A binder for the copper-sensing transcriptional repressor CsoR must match several kinds of chemistry along one largely helical surface. Glycines and alanines leave part of the site with little side chain to grip, arginines and lysines supply positive charge, and a further stretch is mostly hydrophobic, with scattered acidic residues.

The target sequence is: MTGRATAPQAETTPHPGESCHSHGPDHLCMPEEARRKAARRLAIARGHLESVRKSLEDPDVYCVDVLKQLKAVQGALQGAAGVVLRGHLESHVATAHERGDEQRIVDELMEVFKYT

The starting design is a two-helix minibinder of 78 residues: DSKIKKLLKEILEIFEELYDEMEEEFDELAKLLEEYEENDEDDEEEIYEIEEQSEKINEVWKQIKKRILKKLRKFKKQ

In silico complex, binder last:
């Protein structure tokens, strides 16, 4: 069993290449570093959300403190979303020469901001 | 290619101008959250610092979003 970086056994896509372009022009890959960084930021948000959840087990917890900590979770999630969006934008700039429907690209980007 | 590539580069530049600030604010928030979670004392100043840091992240994001949406809307009207 070699530990080689070529895609082990899972990548029989319609585009038989091993690159992120194997998904076709309308389906952009997220760079690995952006994906890993976003996942780490989500883990931070998850950890703090669990801490807030545990604080509610104390019947004397101060509700304003809970609300402030929930806002902190939202801030951490925003940081993760920023990493995802930056990766998406970089992919669009890198593939802009491949030409797509301008309206579709603009509509997609406006749709992205619904989730952030 | 011409118009769309220029638009995408402009949007990325807006993001890049503010991204270093967002990175710094996130790193500080992550540090504050870790310290809070390791200490089981209710420290009102720690909670205040966490809230303030979270608000800085939200404000940077609002600026990014506002500027990018403005460019997208203008491009769509052409």
């Amino acid at each position: 069993m070699t530990g080689r970086a070529t895609a082990p056994q899972a990548e029989t896509t319609p585009h038989p290449g091993e690159s992120c372009h194997s998904h076709g022009p309308d389906h952009l890959c997220m760079p690995e570093e952006a994906r890993r960084k976003a996942a780490r930021r989500l883990a931070i948000a998850r950890g703090h959300l669990e801490s807030v959840r545990k604080s509610l087990e104390d019947p004397d917890v101060y509700c304003v403190d809970v609300l402030k900590q929930l806002k902190a979770v939202q801030g951490a999630l925003q940081g993760a979303a920023g990493v995802v969006l930056r990766g998406h934008l970089e992919s669009h700039v890198a593939t802009a020469h491949e030409r797509g429907d301008e309206q579709r690209i603009v509509d997609e980007l406006m749709e992205v901001f619904k989730y952030t | 290619d011409s118009k769309i590539k220029k638009l995408l580069k402009e949007i990325l530049e807006i993001f890049e101008e503010l991204y270093d600030e967002m990175e710094e604010e996130f790193d500080e928030l992550a540090k504050l959250l870790e310290e809070y979670e390791e200490n089981d004392e209710d420290d009102e100043e720690e909670i205040y610092e966490i809230e303030e840091q979270s608000e800085k992240i939200n404000e940077v994001w609002k600026q990014i979003k506002k500027r990018i949406l403005k460019k997208l809307r203008k491009f769509k009207k052409q």

All structures and all effects on binding described here are computed rather than measured. Each mutant is made from, and compared with, the best design so far, called the baseline. Mutated residues always belong to the binder, and the residues they touch belong to the target.

Leu7→Ile/Leu29→Glu alters two leucines in the binder's first helix, where Leu7 grazes target Val106 and Leu29 rests against Ala76. As a result of these mutations, predicted affinity decreases, and the starting design is retained. Ile7 has no stable partner, Glu29 only skims Ala72 and Ala76, and binder Glu16 loses its salt bridge to target Arg86. A carboxylate probably suits an alanine surface poorly, although either mutation could be responsible.

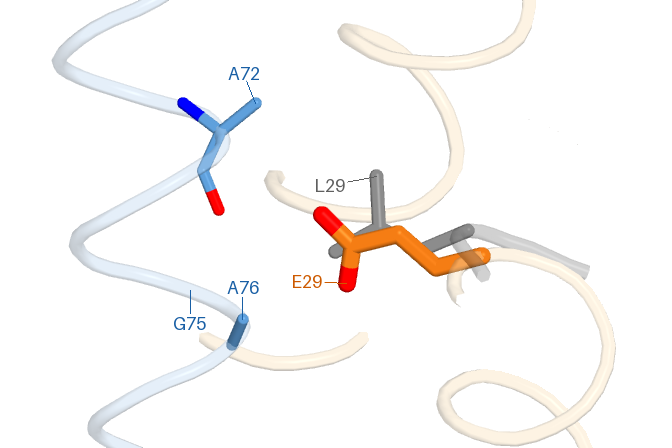
Leu29→Glu is shown near target Ala72, Gly75 and Ala76, with the old side chain in gray, the new one in orange and target residues in blue. Dashes in these pictures mark polar contacts in a single prediction; some don't hold up in repeat predictions, and the text doesn't count them.

Leu29→Phe/Glu37→Gln enlarges the leucine facing Ala76 and neutralizes a first-helix glutamate that hydrogen-bonds to His48 and lies against Ser51. Relative to the baseline, this mutant is expected to bind about the same, and it is not kept. Phe29 covers Ala72 as well as Ala76, whereas Gln37 gives up the hydrogen bonds. Added nonpolar contact may offset the polar loss.

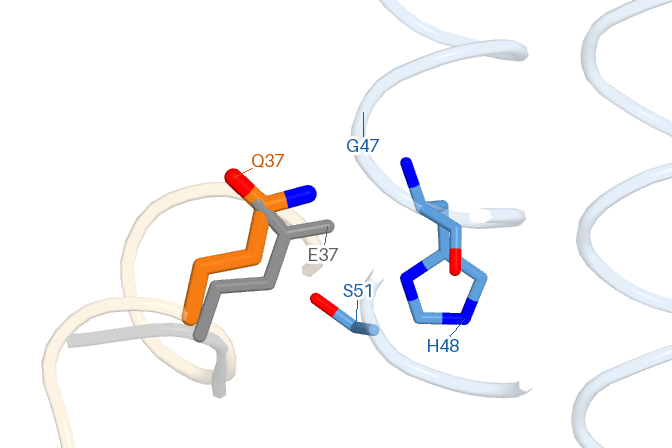
Glu37→Gln is shown with target Gly47, His48 and Ser51.

Phe26→Trp/Tyr36→Trp enlarges two rings on the first helix. Phe26 contacts target Arg41, Ile44, Ala76 and Gly79, while Tyr36 contacts His48 and Gln69. The variant is predicted to bind about as well as the baseline, which stands. Trp26 hydrogen-bonds to the Ala76 backbone but loses Gly79, and Trp36 also reaches Ser51, so the larger rings seem to rearrange contacts without net benefit.

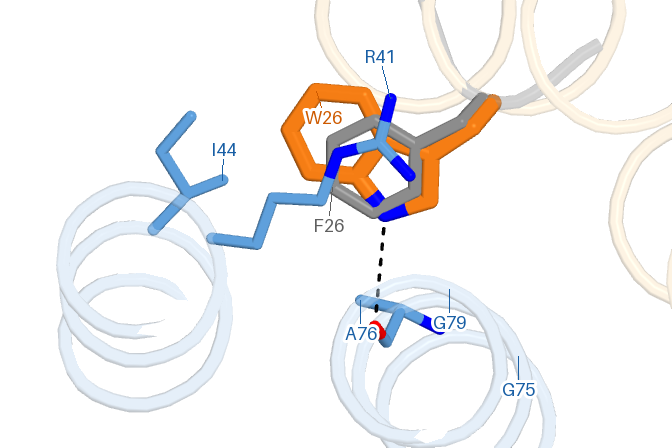
Phe26→Trp is shown among target Arg41, Ile44, Ala76 and Gly79.

Tyr19→Glu/Phe75→Leu removes a ring from each helix, with Tyr19 lying against Arg86 and Phe75 against Glu102 and Val106. The predicted consequence is preserved binding, and the baseline is unchanged. Glu19 forms salt bridges with Lys37 and Arg86, and Leu75 keeps only Val106. The new charge pairing may compensate for the lost aromatic surface.

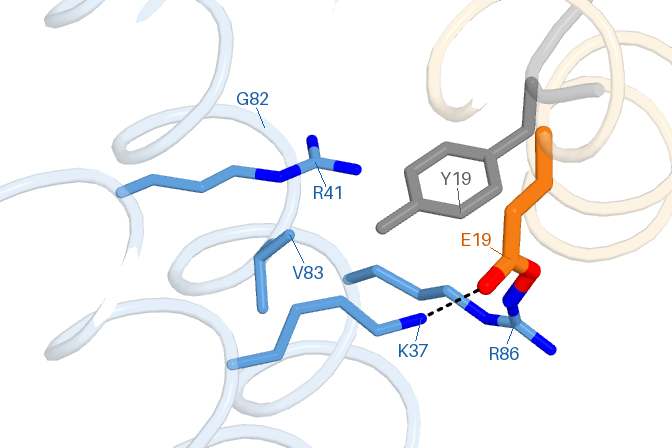
Tyr19→Glu is shown with target Lys37, Arg41 and Arg86.

Lys65→Gln/Lys76→Leu removes two charges from the second helix, where Lys65 leans on Phe113 and Lys76 pairs with Asp107. With these mutations, computed affinity holds, and neither is adopted. Gln65 hydrogen-bonds to the Phe113 backbone, while Leu76 exchanges the salt bridge for contact with Val106 and Met110. Taken together, the trades appear about even.

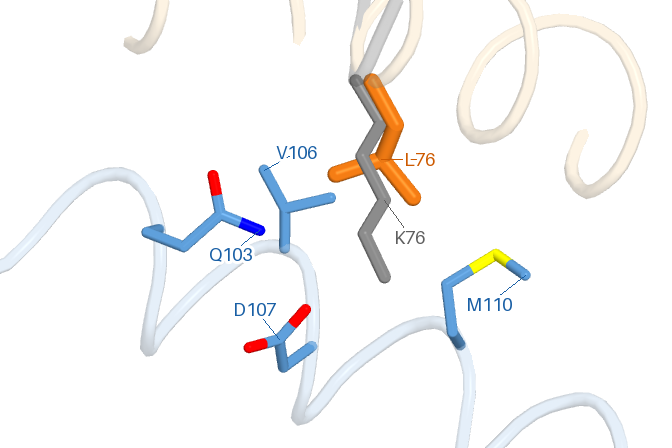
Lys76→Leu is shown beside target Val106, Asp107 and Met110.

Glu16→Ala/Glu23→Arg replaces first-helix glutamates that form salt bridges, Glu16 with Arg86 and Glu23 with Lys37 and Arg41. Relative to the baseline, the mutant is predicted to bind worse and is discarded. Ala16 makes no lasting contact, and Arg23 only brushes Arg41. Lost charge complementarity is the likely cause, though this pair does not show which position matters more.

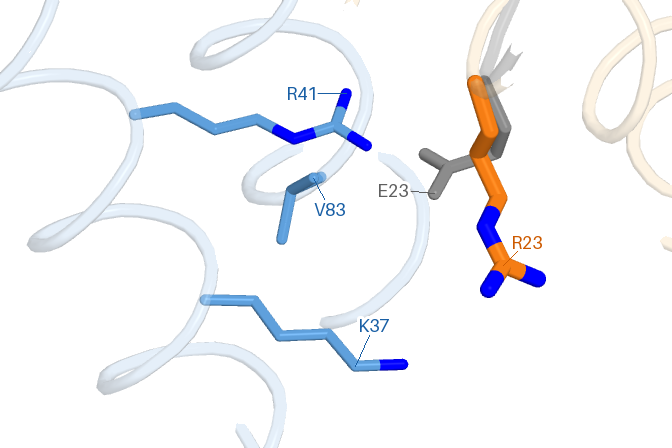
Glu23→Arg is shown with target Lys37, Arg41 and Val83.

Phe26→Tyr adds a hydroxyl to the ring that sits against Arg41, Ile44, Ala76 and Gly79. This variant is expected to bind more avidly than the baseline and takes its place. Tyr26 retains Arg41 and Gly79, while binder Leu29 gains contact with target Gly75 and binder Ile50 with target Ala72. No hydrogen bond from the hydroxyl is evident, so the benefit may come from a subtle reseating of nearby residues.

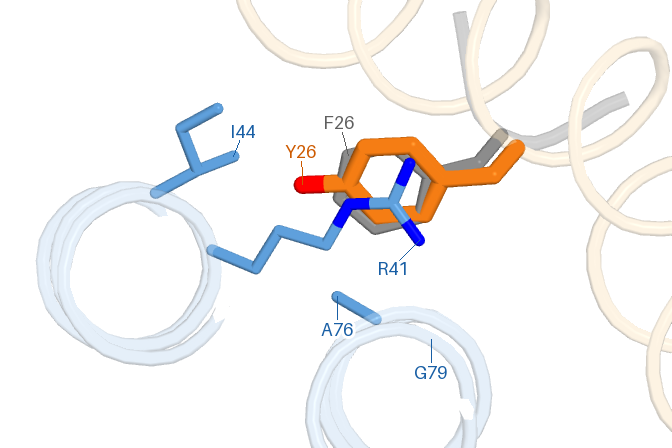
Phe26→Tyr is shown among target Arg41, Ile44, Ala76 and Gly79.

Tyr26→Trp puts a larger ring in place of the tyrosine touching Arg41 and Gly79. The modelled consequence is weakened binding, so tyrosine stays. Trp26 keeps those partners and adds Ile44, which means the contacts do not explain the decline.

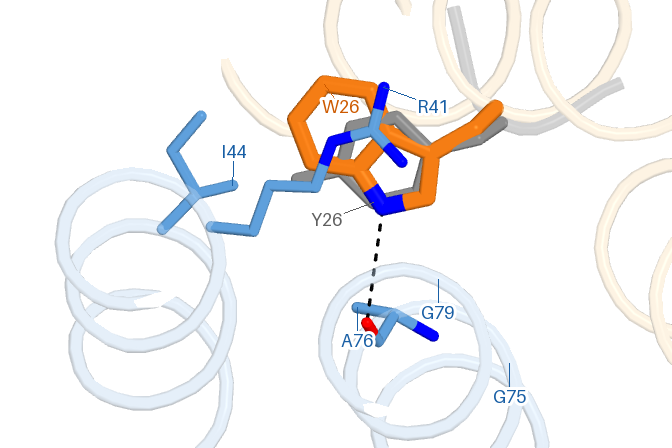
Tyr26→Trp is shown with target Arg41, Ile44 and Gly79.

Glu23→Lys/Ile50→Leu reverses the charge paired with Lys37 and Arg41 and reshapes a second-helix side chain resting on Ala72. Following these mutations, predicted affinity holds, and the baseline remains. Lys23 loses the salt bridges and Leu50 only grazes His48 and Ala72, but new contacts appear elsewhere, including a hydrogen bond from binder Asn58 to target Gln78. Tolerance of a positive charge here suggests that the earlier decline with Glu16→Ala/Glu23→Arg may owe more to position 16.

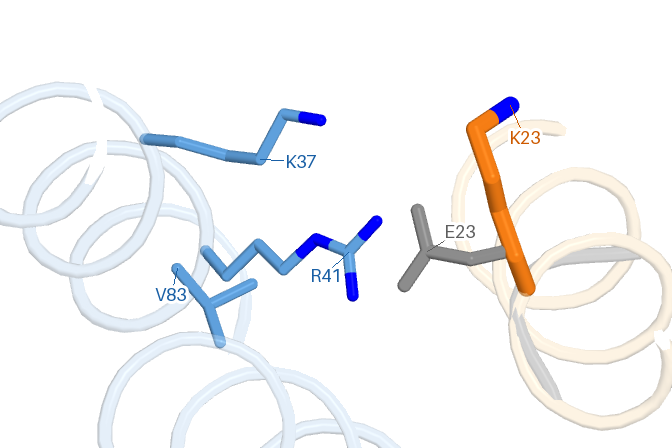
Glu23→Lys is shown near target Lys37, Arg41 and Val83.

Ala30→Glu/Asn58→Gly changes a lightly engaged residue on each helix, Ala30 near Ile44 and Asn58 near Gln78. Relative to the baseline, the mutant is predicted to bind better, and both mutations are carried forward. Glu30 lies along Ile44 and forms a salt bridge with Arg40. Gly58 remains marginal, while binder Trp61 shifts from target Gln78 toward Ala81 and Gly82. Glutamate plausibly suits its site by offering both methylene groups and a charge, but its contribution cannot be separated from that of the glycine.

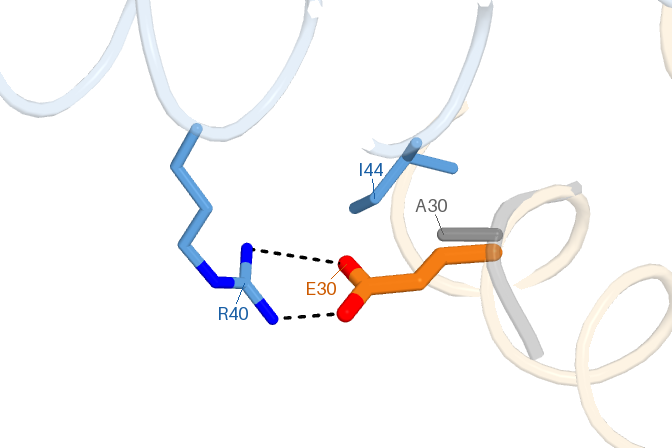
Ala30→Glu is shown with target Arg40 and Ile44.

Leu12→Met/Ile68→Lys alters hydrophobic contacts on both helices, Leu12 with Val93 and Ile68 with Phe113. The variant is expected to bind less avidly than the baseline and is dropped. Met12 reaches Leu89 as well as Val93, and Lys68 still touches Phe113, but binder Lys65 loses its contact with that ring. Placing a charge in a nonpolar patch may be the cost, although the methionine could also contribute.

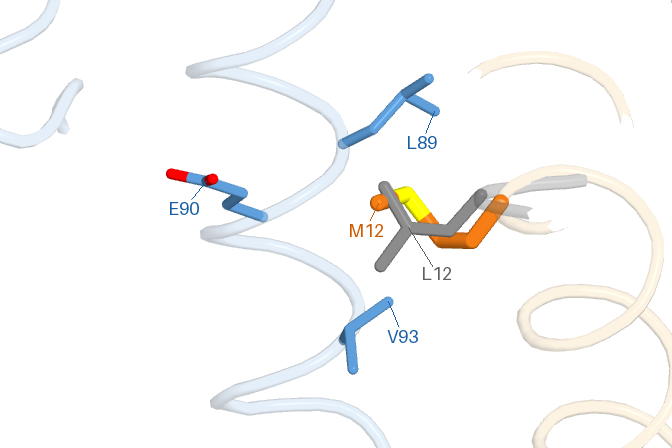
Leu12→Met is shown beside target Leu89, Glu90 and Val93.

Leu8→Met/Tyr26→Ala replaces a first-helix leucine touching His92 and Ile105 and removes the ring facing Arg41 and Gly79. The predicted consequence is weakened binding, and the baseline stands. Met8 contacts Ile105 and Leu109, whereas Ala26 scarcely reaches the tyrosine's partners. A methyl group probably leaves the space over the target glycine unfilled, though this effect is not isolated.

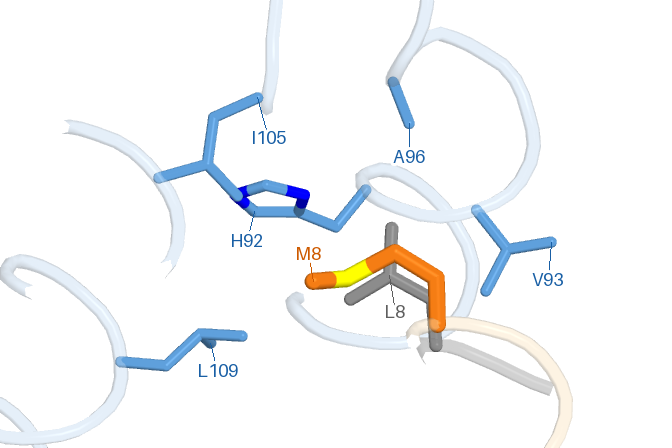
Leu8→Met is shown among target His92, Ile105 and Leu109.

Glu55→Gln/Phe75→Tyr modifies the second helix, where Glu55 pairs with Lys71 and Phe75 rests on Val106. As a result, computed affinity increases, and this mutant becomes the baseline. Gln55 loses the salt bridge, Tyr75 hydrogen-bonds to Gln103, and binder Ile4 moves from target Ile105 onto Gln103 and Val106. The new hydrogen bond and local repacking may account for the gain, but neither mutation is tested alone.

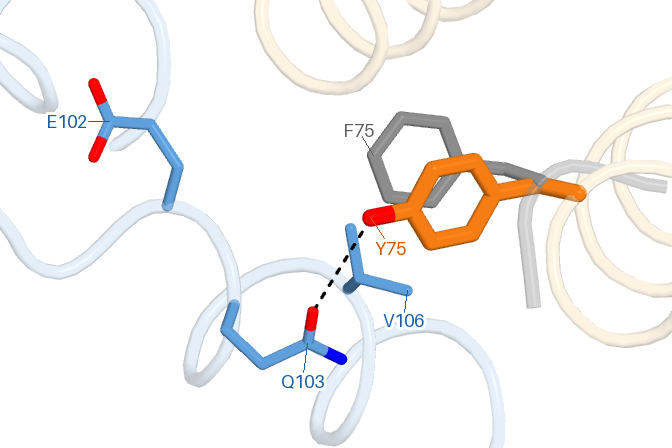
Phe75→Tyr is shown with target Glu102, Gln103 and Val106.

Ile50→Met/Ser54→Gly changes successive turns of the second helix. Ile50 contacts Ala72, and Ser54 hydrogen-bonds to the backbone of Lys71 and Gly75. Relative to the baseline, the pair is predicted to bind better and is kept. Both new residues touch the target only lightly, while binder Ile57 gains contact with target Gly75. Removing the serine side chain might allow a closer approach, but the contacts give no clear explanation.

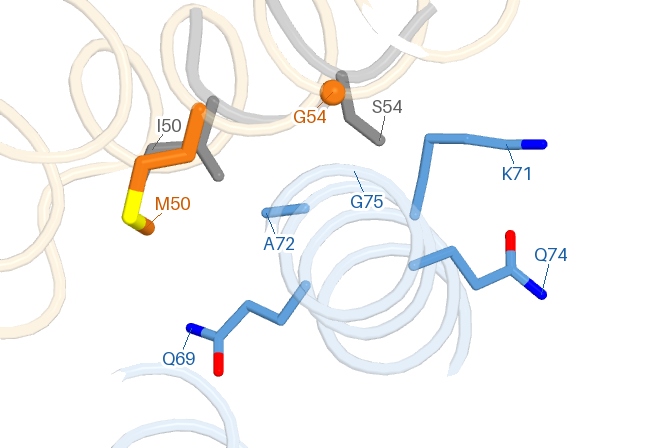
Ile50→Met/Ser54→Gly is shown near target Gln69, Lys71, Ala72 and Gly75.

Ile4→Val/Leu33→Gln acts on the first helix, shortening a residue that touches Glu102, Gln103 and Val106 and putting an amide in place of the leucine against His48. The variant is expected to bind far less avidly than the baseline and is rejected. Val4 contacts Glu102 and Ile105, and Gln33 hydrogen-bonds to Ser51 and the backbone of Gly47 and His48. The whole binder shifts, separating its Ile11 from target Leu109 and its Phe15 from target Leu89. Whichever mutation drives the movement, the new hydrogen bonds apparently cannot repay the disturbed packing.

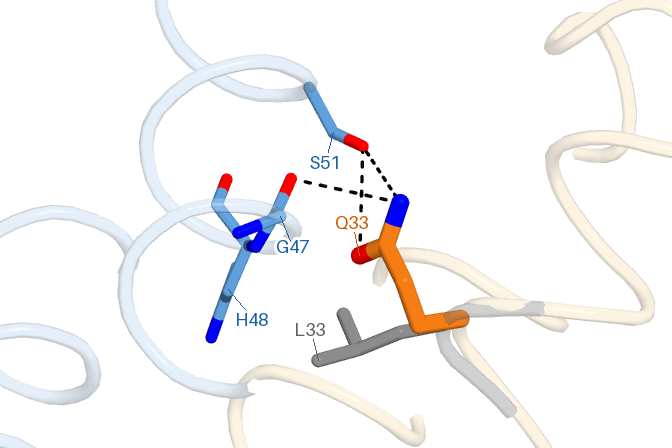
Leu33→Gln is shown with target Gly47, His48 and Ser51, with the old binder superimposed on the new pose.

Leu7→Met/Lys65→Asn replaces the leucine that grazes Val106 and a lysine that contacts Phe113 and Thr116, hydrogen-bonding to the latter's backbone. The modelled consequence is preserved binding, and the mutations are not adopted. Met7 engages Val106 more fully, while Asn65 keeps the lysine's partners without the hydrogen bond, so gain and loss may cancel.

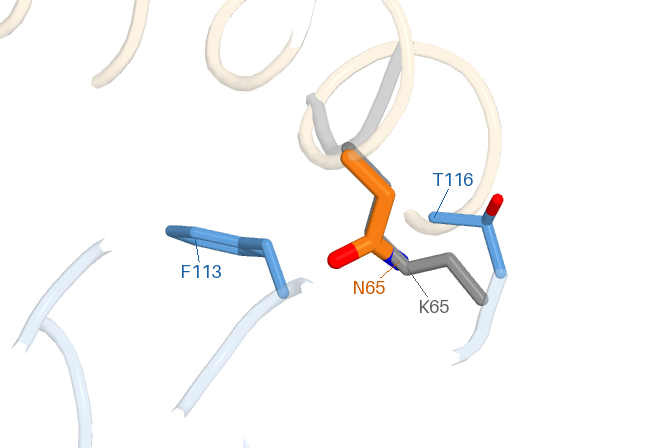
Lys65→Asn is shown beside target Phe113 and Thr116.

The best design overall carries Phe26→Tyr/Ala30→Glu/Ile50→Met/Ser54→Gly/Glu55→Gln/Asn58→Gly/Phe75→Tyr. It is predicted to bind far better than the starting design, and its interface is modelled with confidence.

Its sequence is: DSKIKKLLKEILEIFEELYDEMEEEYDELEKLLEEYEENDEDDEEEIYEMEEQGQKIGEVWKQIKKRILKKLRKYKKQ

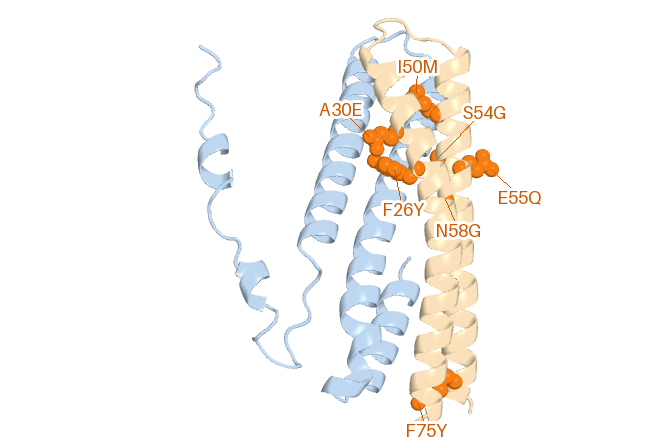
The whole final complex is shown with the target in pale blue, the binder in pale orange and the side chains that differ from the start as orange spheres.

Against CsoR, the predictions favor a binder with an extended nonpolar face. Binder Ile4, Leu8, Ile11, Leu12 and Phe15 cover the target surface that includes Leu85, Leu89, Val93, Val106 and Leu109, while binder Ile64, Ile68, Leu69 and Leu72 gather around target Met110 and Phe113. Over the target's glycines and alanines, the binder supplies the bulk through Met22, Leu29, Ile57 and Trp61. The clearest single preference is at binder position 26, against target Arg41, where tyrosine is favored over both phenylalanine and tryptophan.

Around this face, the favored design places acids at binder positions 16 and 30, opposite target Arg86 and Arg40, and a hydrogen-bonding tyrosine at 75, opposite target Gln103. It also has glycines at 54 and 58, although the evidence for all of these comes from paired mutations. The salt bridges of binder positions 23, 55 and 76 appear replaceable. With the same caution about pairs, the predictions argue against charge at binder positions 29 and 68, loss of the ring at 26, and removal of the acids at 16 and 23 together. They disfavor most strongly a polar residue at 33 combined with a shorter one at 4, which gains hydrogen bonds but displaces the binder.